# Mutating a nanobody against phenolic acid decarboxylase PadC

The target was bacterial phenolic acid decarboxylase PadC: MPHGLVGKRIKYRYANGWEYQVYYESEQKVSYEVISGPFAGRRAYQVTCSREVAPNIFMVGWYEETGTVVVQTVNLNAMEVTGFVAFPRWVFDNPALTHGNKDDDLPRLMHMRETMPDAPREIVFEVARIFSVETSIGGEHEKV

The starting nanobody, numbered sequentially rather than by an antibody scheme, was: EVQLVESGGGLVQAGGSLRLSCVASGIIVSKHIIAWYRQPPGNERDWVATIFRKSINYADSVKGRFTVSRDNAKNTLYLQMNSLEPEDTATYYCWDQRHQIWGQGTLVTVSS

Modelled complex:
């Protein structure tokens, strides 16, 4: 049985005002859109590791085509996401270079991941408030 | 060392305006995630606005009334507060996310 986060589309906003919409398609796949903040307009999908670590609390981790590493804990009891994000130096310093969507920009992003300055990474470790949770009806997948 | 110093607070009548300043040292404000927060008397700090690069985000409660700007030559952030309401009464802080550093705060009192 997939864990209880699968099939959910959530919207959450960090204390700094940055907002995201994430669809947890399977235990191994998410897709998302960055709604506000310096990375706004970015759309991507990611291969994930995810599991329920306590009732209604999930840990999800992924490694992006930009080189960004994300680990999040999604707590549906408290309606919070705790995000740990390790940005490559080039990503944090140049958010606009990551705009667009993954399907259209993958070769460019992978090239930059391999060639642009990675260190020192910028670590962001913050809590976001979940303000929307929707369950998707099966059979349709979000393209990114 | 990193320091943030707020100024420009004071007493103002409802409907009035104030401009707050946050002068930074030890960081370059254009390269950091910097936010304005406020703490109403007897309450927790509330997020007001964040600036990073060209991105500025506002809390719903201040959108359209408050404006953040930056003067890179003076390494200073500003919070322009218009159409002030008694509910805006608070101590206003700037905050550097990277270092988790707060300023000392500047008190804004809005009278009816």

Every structure and binding outcome described here was predicted by computation, not measured.

## The surface around target N16 and W18

The first candidate carried Q97F in the nanobody's CDR3, where the glutamine had hydrogen-bonded to target N16 and rested against target E126. Predicted binding was greatly reduced. The complex could not be modelled reliably, but a plausible cause was that phenylalanine cannot replace an amide's hydrogen bond.

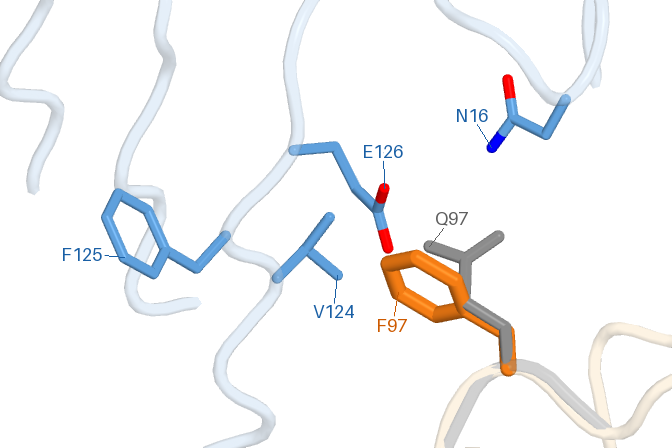
Q97F is overlaid on the earlier pose near target N16 and E126, with the old side chain gray, the new one orange and target residues blue. The close-ups each come from a single predicted structure, whose polar contacts are dashed; the description keeps to bonds found in a majority of the models.

I33F/T50N changed a CDR1 isoleucine that lay against target W18 and F92, and a CDR2 threonine that hydrogen-bonded to the backbone of target N16. This candidate came out far behind in the prediction, with no dependable placement. The ring may have crowded the target's aromatics, or asparagine may have missed the backbone bond.

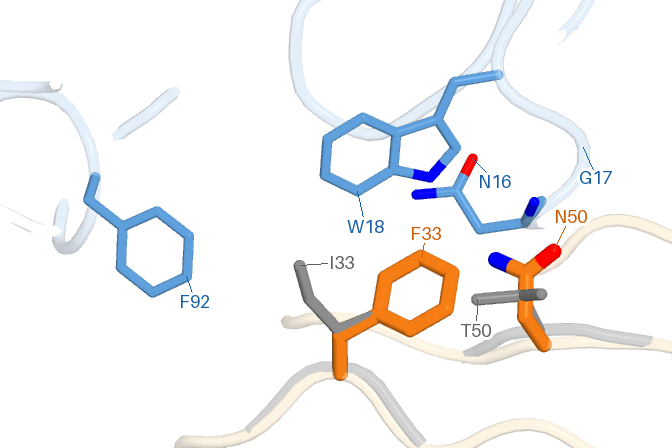
I33F/T50N is overlaid on the earlier pose beside target N16, W18 and F92.

I33Y/T50M altered the same contacts with target W18, F92 and N16. The modelled interaction became much weaker, and its geometry was uncertain. Both replacements were larger, and methionine lacks threonine's hydroxyl, so either could have been responsible.

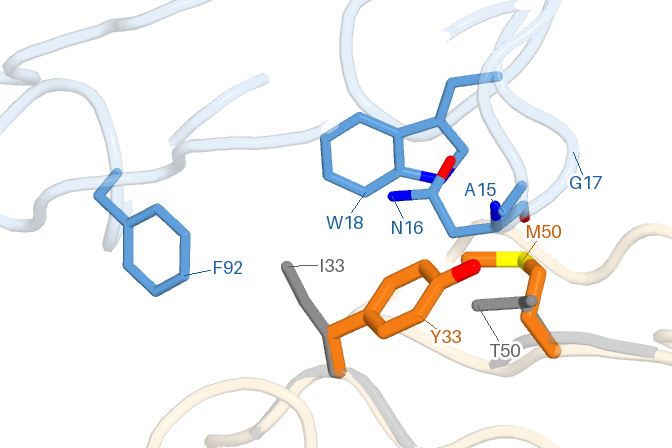
I33Y/T50M is superimposed on the earlier pose near target N16, W18 and F92.

T50K/R53A/S55L spanned CDR2. Besides the bond from T50 to target N16, it involved R53, which formed a salt bridge with target D93 and hydrogen-bonded to its backbone, and S55, which touched target P38. Predicted binding fell sharply. No trustworthy complex emerged, although alanine necessarily gave up the salt bridge, one possible cause among several.

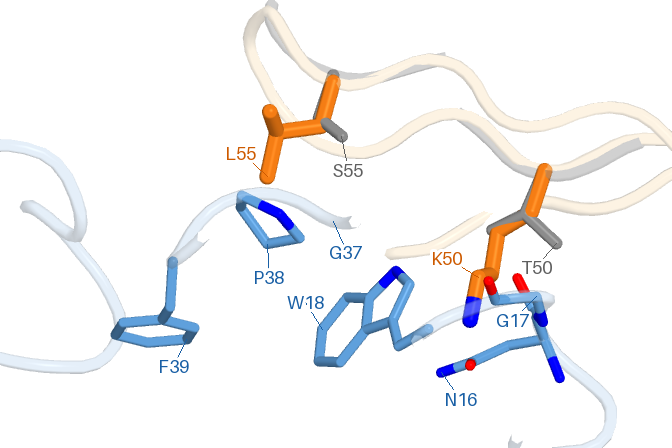
T50K and S55L are overlaid on the earlier pose near target N16, W18 and P38.

N57K/W95V replaced two residues with only glancing contacts: N57 in CDR2, near target N16 to W18, S36 and G37, and W95 in CDR3, near target E126. The pair finished far behind in the prediction and could not be positioned reliably. Those faint original contacts did not explain so large a loss.

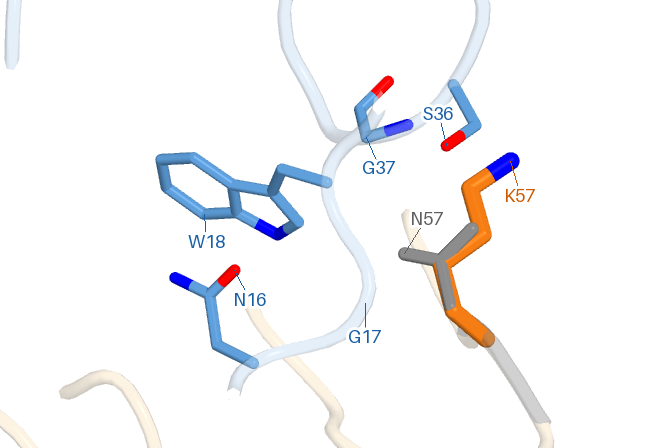
N57K is superimposed on the earlier pose beside target G17, W18 and G37.

I33F/F52L/R98Y changed both residues that met target W18 and F92, with F52 also touching target P38, along with the arginine that formed a salt bridge to target E122. The modelled interaction weakened greatly, leaving the new contacts unknown. Reshaping the hydrophobic patch and removing a charge pair could each have contributed.

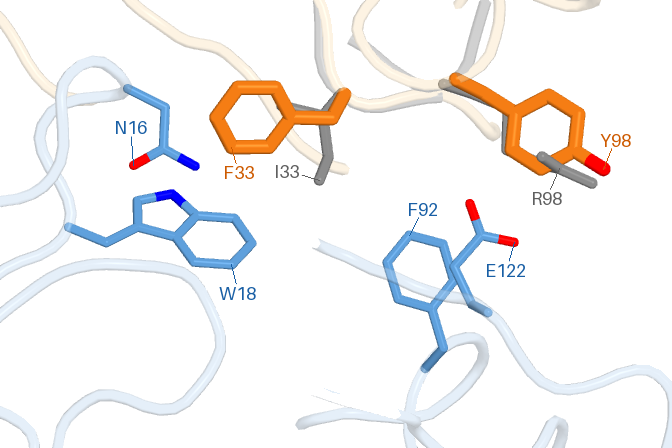
R98Y and I33F are overlaid on the earlier pose with target W18, F92 and E122.

## CDR2 and the target loop at G37 and P38

N57I, also made on the starting sequence, replaced only the asparagine that skimmed the target around G17 and G37. Predicted binding improved, and this became the working design. I57 settled against both glycines, while nanobody W47 lost its contact with target A15. Glycines leave the backbone accessible, and the branched side chain probably fitted that surface more closely.

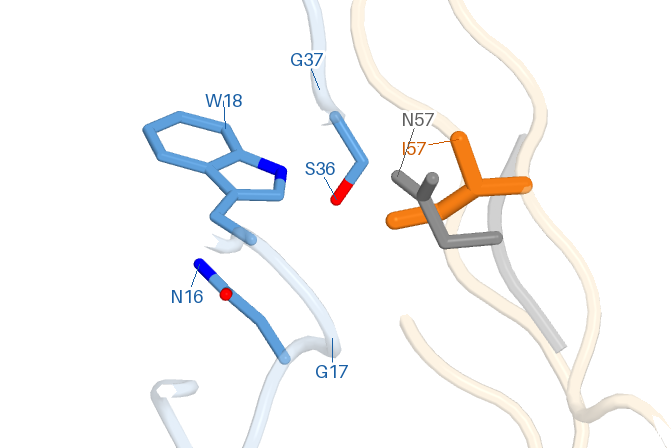
N57I is shown with target G17, W18, S36 and G37.

S55H next exchanged the small serine beside target P38 for histidine. It came out far behind the working design in the prediction. H55 still lay against the proline, so the contacts did not account for the drop.

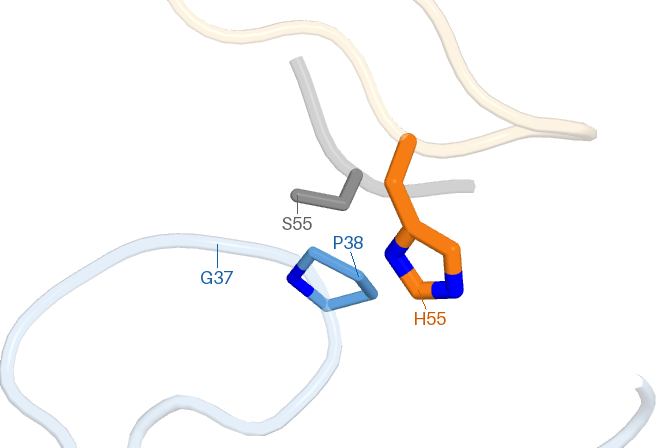
S55H is shown beside target G37 and P38.

S55L put leucine in place of the same serine next to target P38. Predicted binding was much reduced, and no reliable arrangement was found. A nonpolar group can suit a proline ring, but added hydrophobic bulk was apparently not enough here.

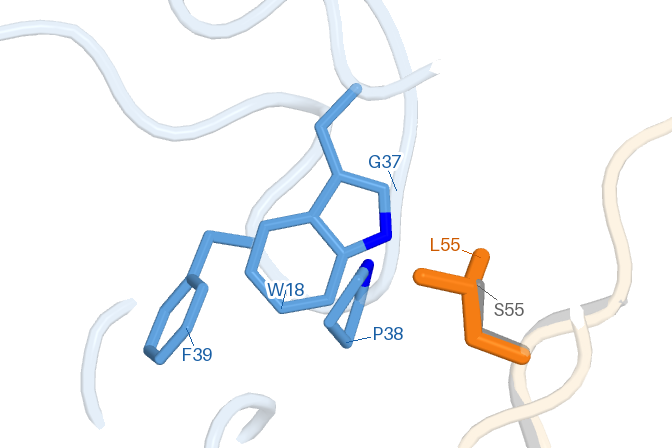
S55L is overlaid on the earlier pose near target G37, P38 and F39.

S55H/H99N combined replacement of the serine at target P38 with a mutation of CDR3 H99, which had no consistent target contact. The modelled interaction got weaker, and the working design stayed unchanged. H55 touched the proline, N99 found no stable partner, and nanobody F52 lost contact with target W18, which may have contributed to the decline.

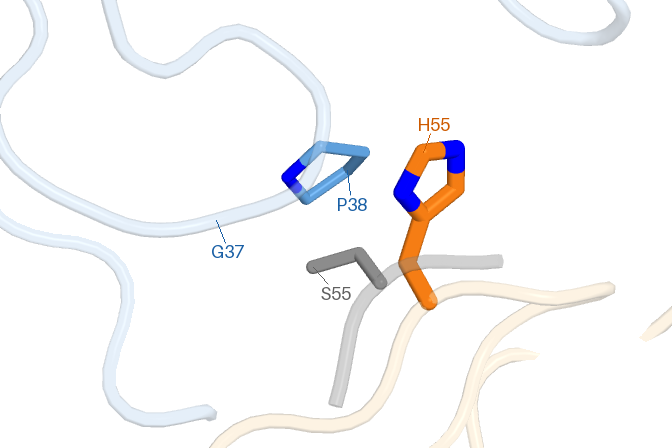
The S55H mutation of this pair is shown with target G37 and P38.

I57D/Q100D replaced the isoleucine lying against target G17 and G37, and a CDR3 glutamine that hydrogen-bonded to target E126 in the working design. The candidate came out ahead in the prediction, and both mutations were carried forward. D57 hydrogen-bonded to the backbone of target G37, whereas D100 made no lasting contact. A short carboxylate is well suited to an exposed backbone NH, which suggested a reason for the gain, but neither mutation was tested alone.

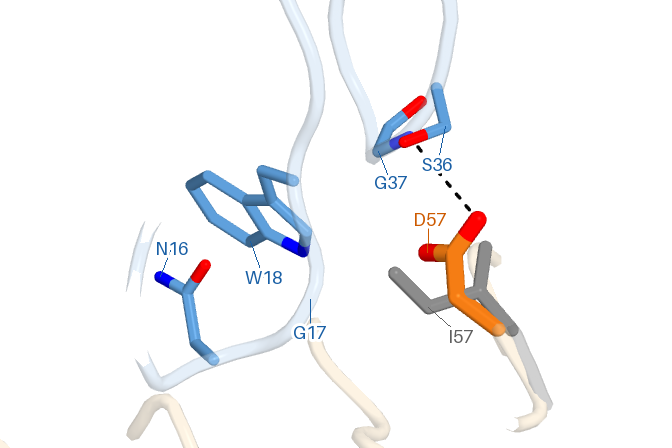
I57D is shown among target G17, W18, S36 and G37.

## The aromatic patch at target W18 and F92, and its borders

I33F was then made by itself, changing the isoleucine that met target W18 and F92. Predicted binding dropped steeply, and the nanobody's placement became uncertain. This isolated the mutation as harmful, probably because a rigid ring did not fit the space that isoleucine occupied.

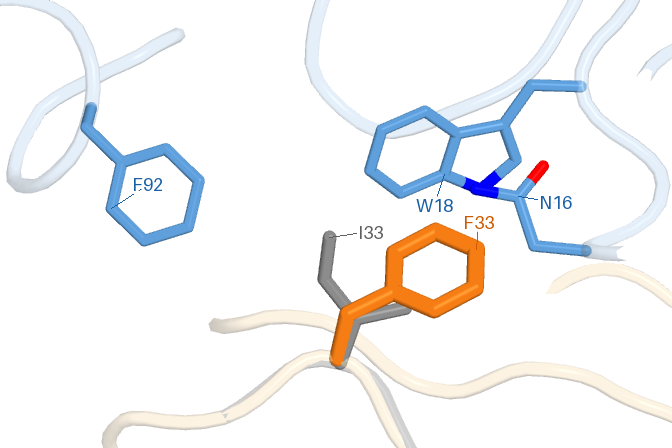
I33F is superimposed on the earlier pose beside target N16, W18 and F92.

K54D/S55H/H99N changed the serine at target P38 together with K54 and H99, neither of which consistently reached the target. The modelled interaction got stronger, and all three mutations entered the working design. H55 now lay against target G37 and P38 and hydrogen-bonded to the G37 backbone. Nanobody D57 gained a hydrogen bond to target W18, and R53 recovered its bond to the backbone of target D93.

S55H/H99N had fallen behind earlier, so the difference presumably came from K54D, the aspartates at 57 and 100, or their combination. These may have let CDR2 sit where histidine could reach the target backbone.

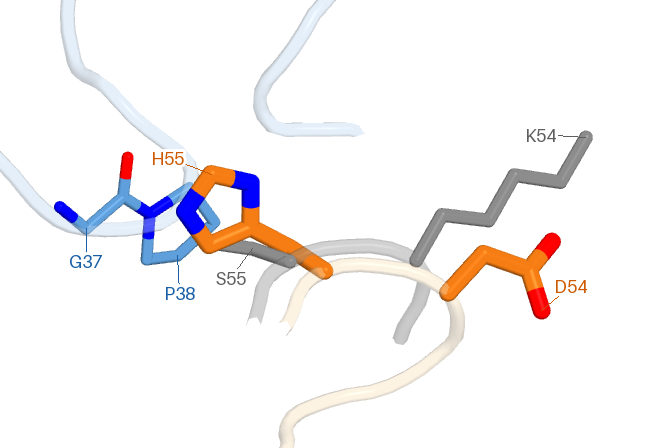
S55H and K54D are shown with target G37 and P38.

R53H/D57F/R98Y replaced the arginines paired with target D93 and E122, and the aspartate bonded to target W18 and G37. It landed far behind in the prediction, without a credible bound structure. Losing several polar anchors was a likely cause, though their separate costs could not be distinguished.

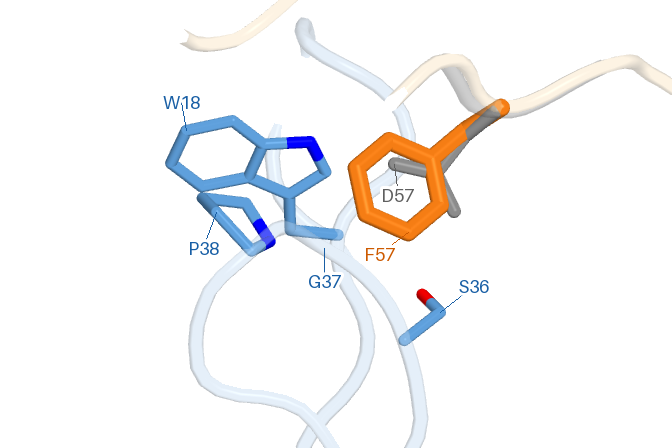
D57F is overlaid on the earlier pose near target W18, G37 and P38.

F52L/Q97H changed the phenylalanine set against target W18, P38 and F92, and the glutamine that bonded to target N16 and touched E126. Predicted binding was greatly reduced, and the new contacts could not be assigned with confidence. Leucine may have covered the patch less fully, or histidine may have failed to reproduce glutamine's bonding geometry.

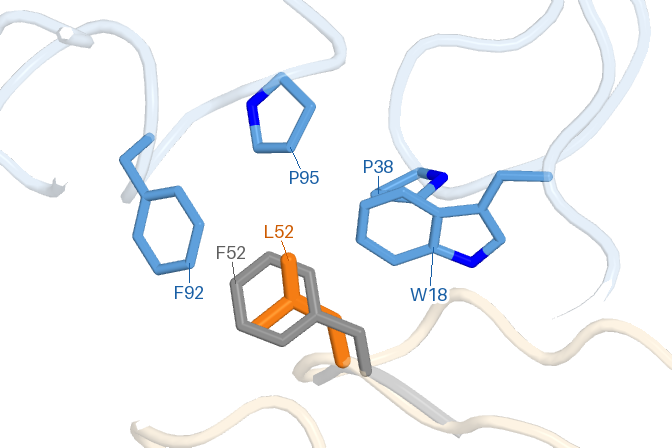
F52L is shown with target W18, P38, F92 and P95.

I33F was tried alone on the updated working design, where I33 still met target W18 and F92. The modelled interaction became far weaker, again with no dependable placement. The intervening mutations had apparently made no room for the ring.

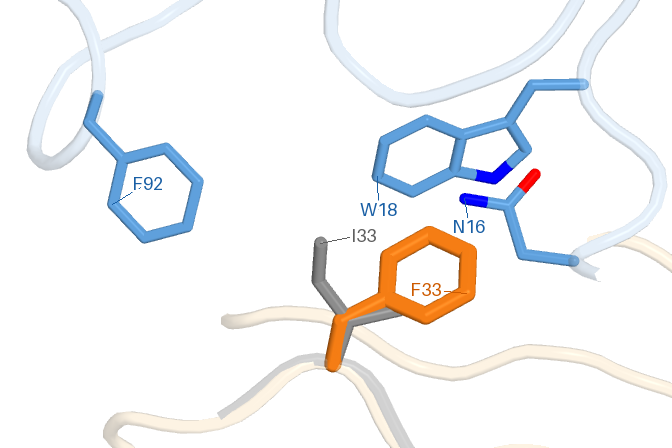
I33F is overlaid on the working design's pose near target N16, W18 and F92.

## The whole interface

The best design overall carried K54D/S55H/N57D/H99N/Q100D relative to the start: EVQLVESGGGLVQAGGSLRLSCVASGIIVSKHIIAWYRQPPGNERDWVATIFRDHIDYADSVKGRFTVSRDNAKNTLYLQMNSLEPEDTATYYCWDQRNDIWGQGTLVTVSS

It came out far ahead of the starting nanobody in the prediction, and its interface was modelled with confidence. Alongside the CDR2 contacts already described, framework residues Y37 and W47 hydrogen-bonded to the backbones of target A15 and N16, respectively, and nanobody W95 rested against both target residues.

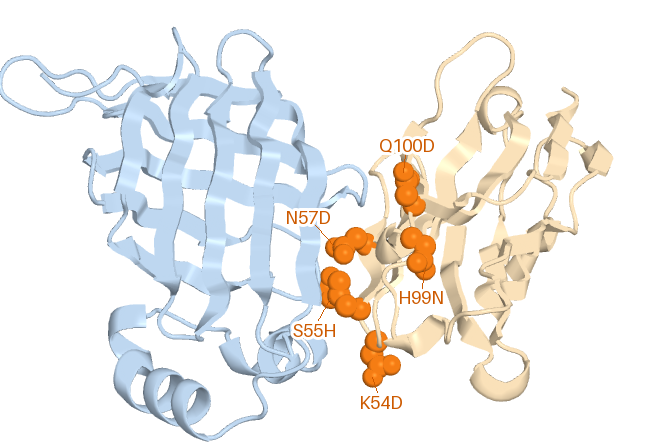
The final complex is shown with the target pale blue, the nanobody pale orange and the side chains that differ from the start as orange spheres.

The predictions favored a hydrophobic center against target W18 and F92, formed by a branched aliphatic residue at nanobody position 33 and an aromatic one at 52. Around it, they favored keeping T50 and Q97 as hydrogen-bond partners for target N16, and R53 and R98 as positive charges facing target D93 and E122. The evidence was most direct for I33 and Q97, since the others were changed only in combinations.

At target G37 and P38, the predictions favored side chains able to hydrogen-bond to the backbone: aspartate at nanobody position 57, where isoleucine had also helped, and histidine at 55. That histidine came out ahead only in the company of D54, D57, N99 and D100, so these residues are best kept as a set. The changes to avoid, by these predictions, were aromatic rings at 33, phenylalanine at 97, leucine at 55 and combinations that removed the salt bridges.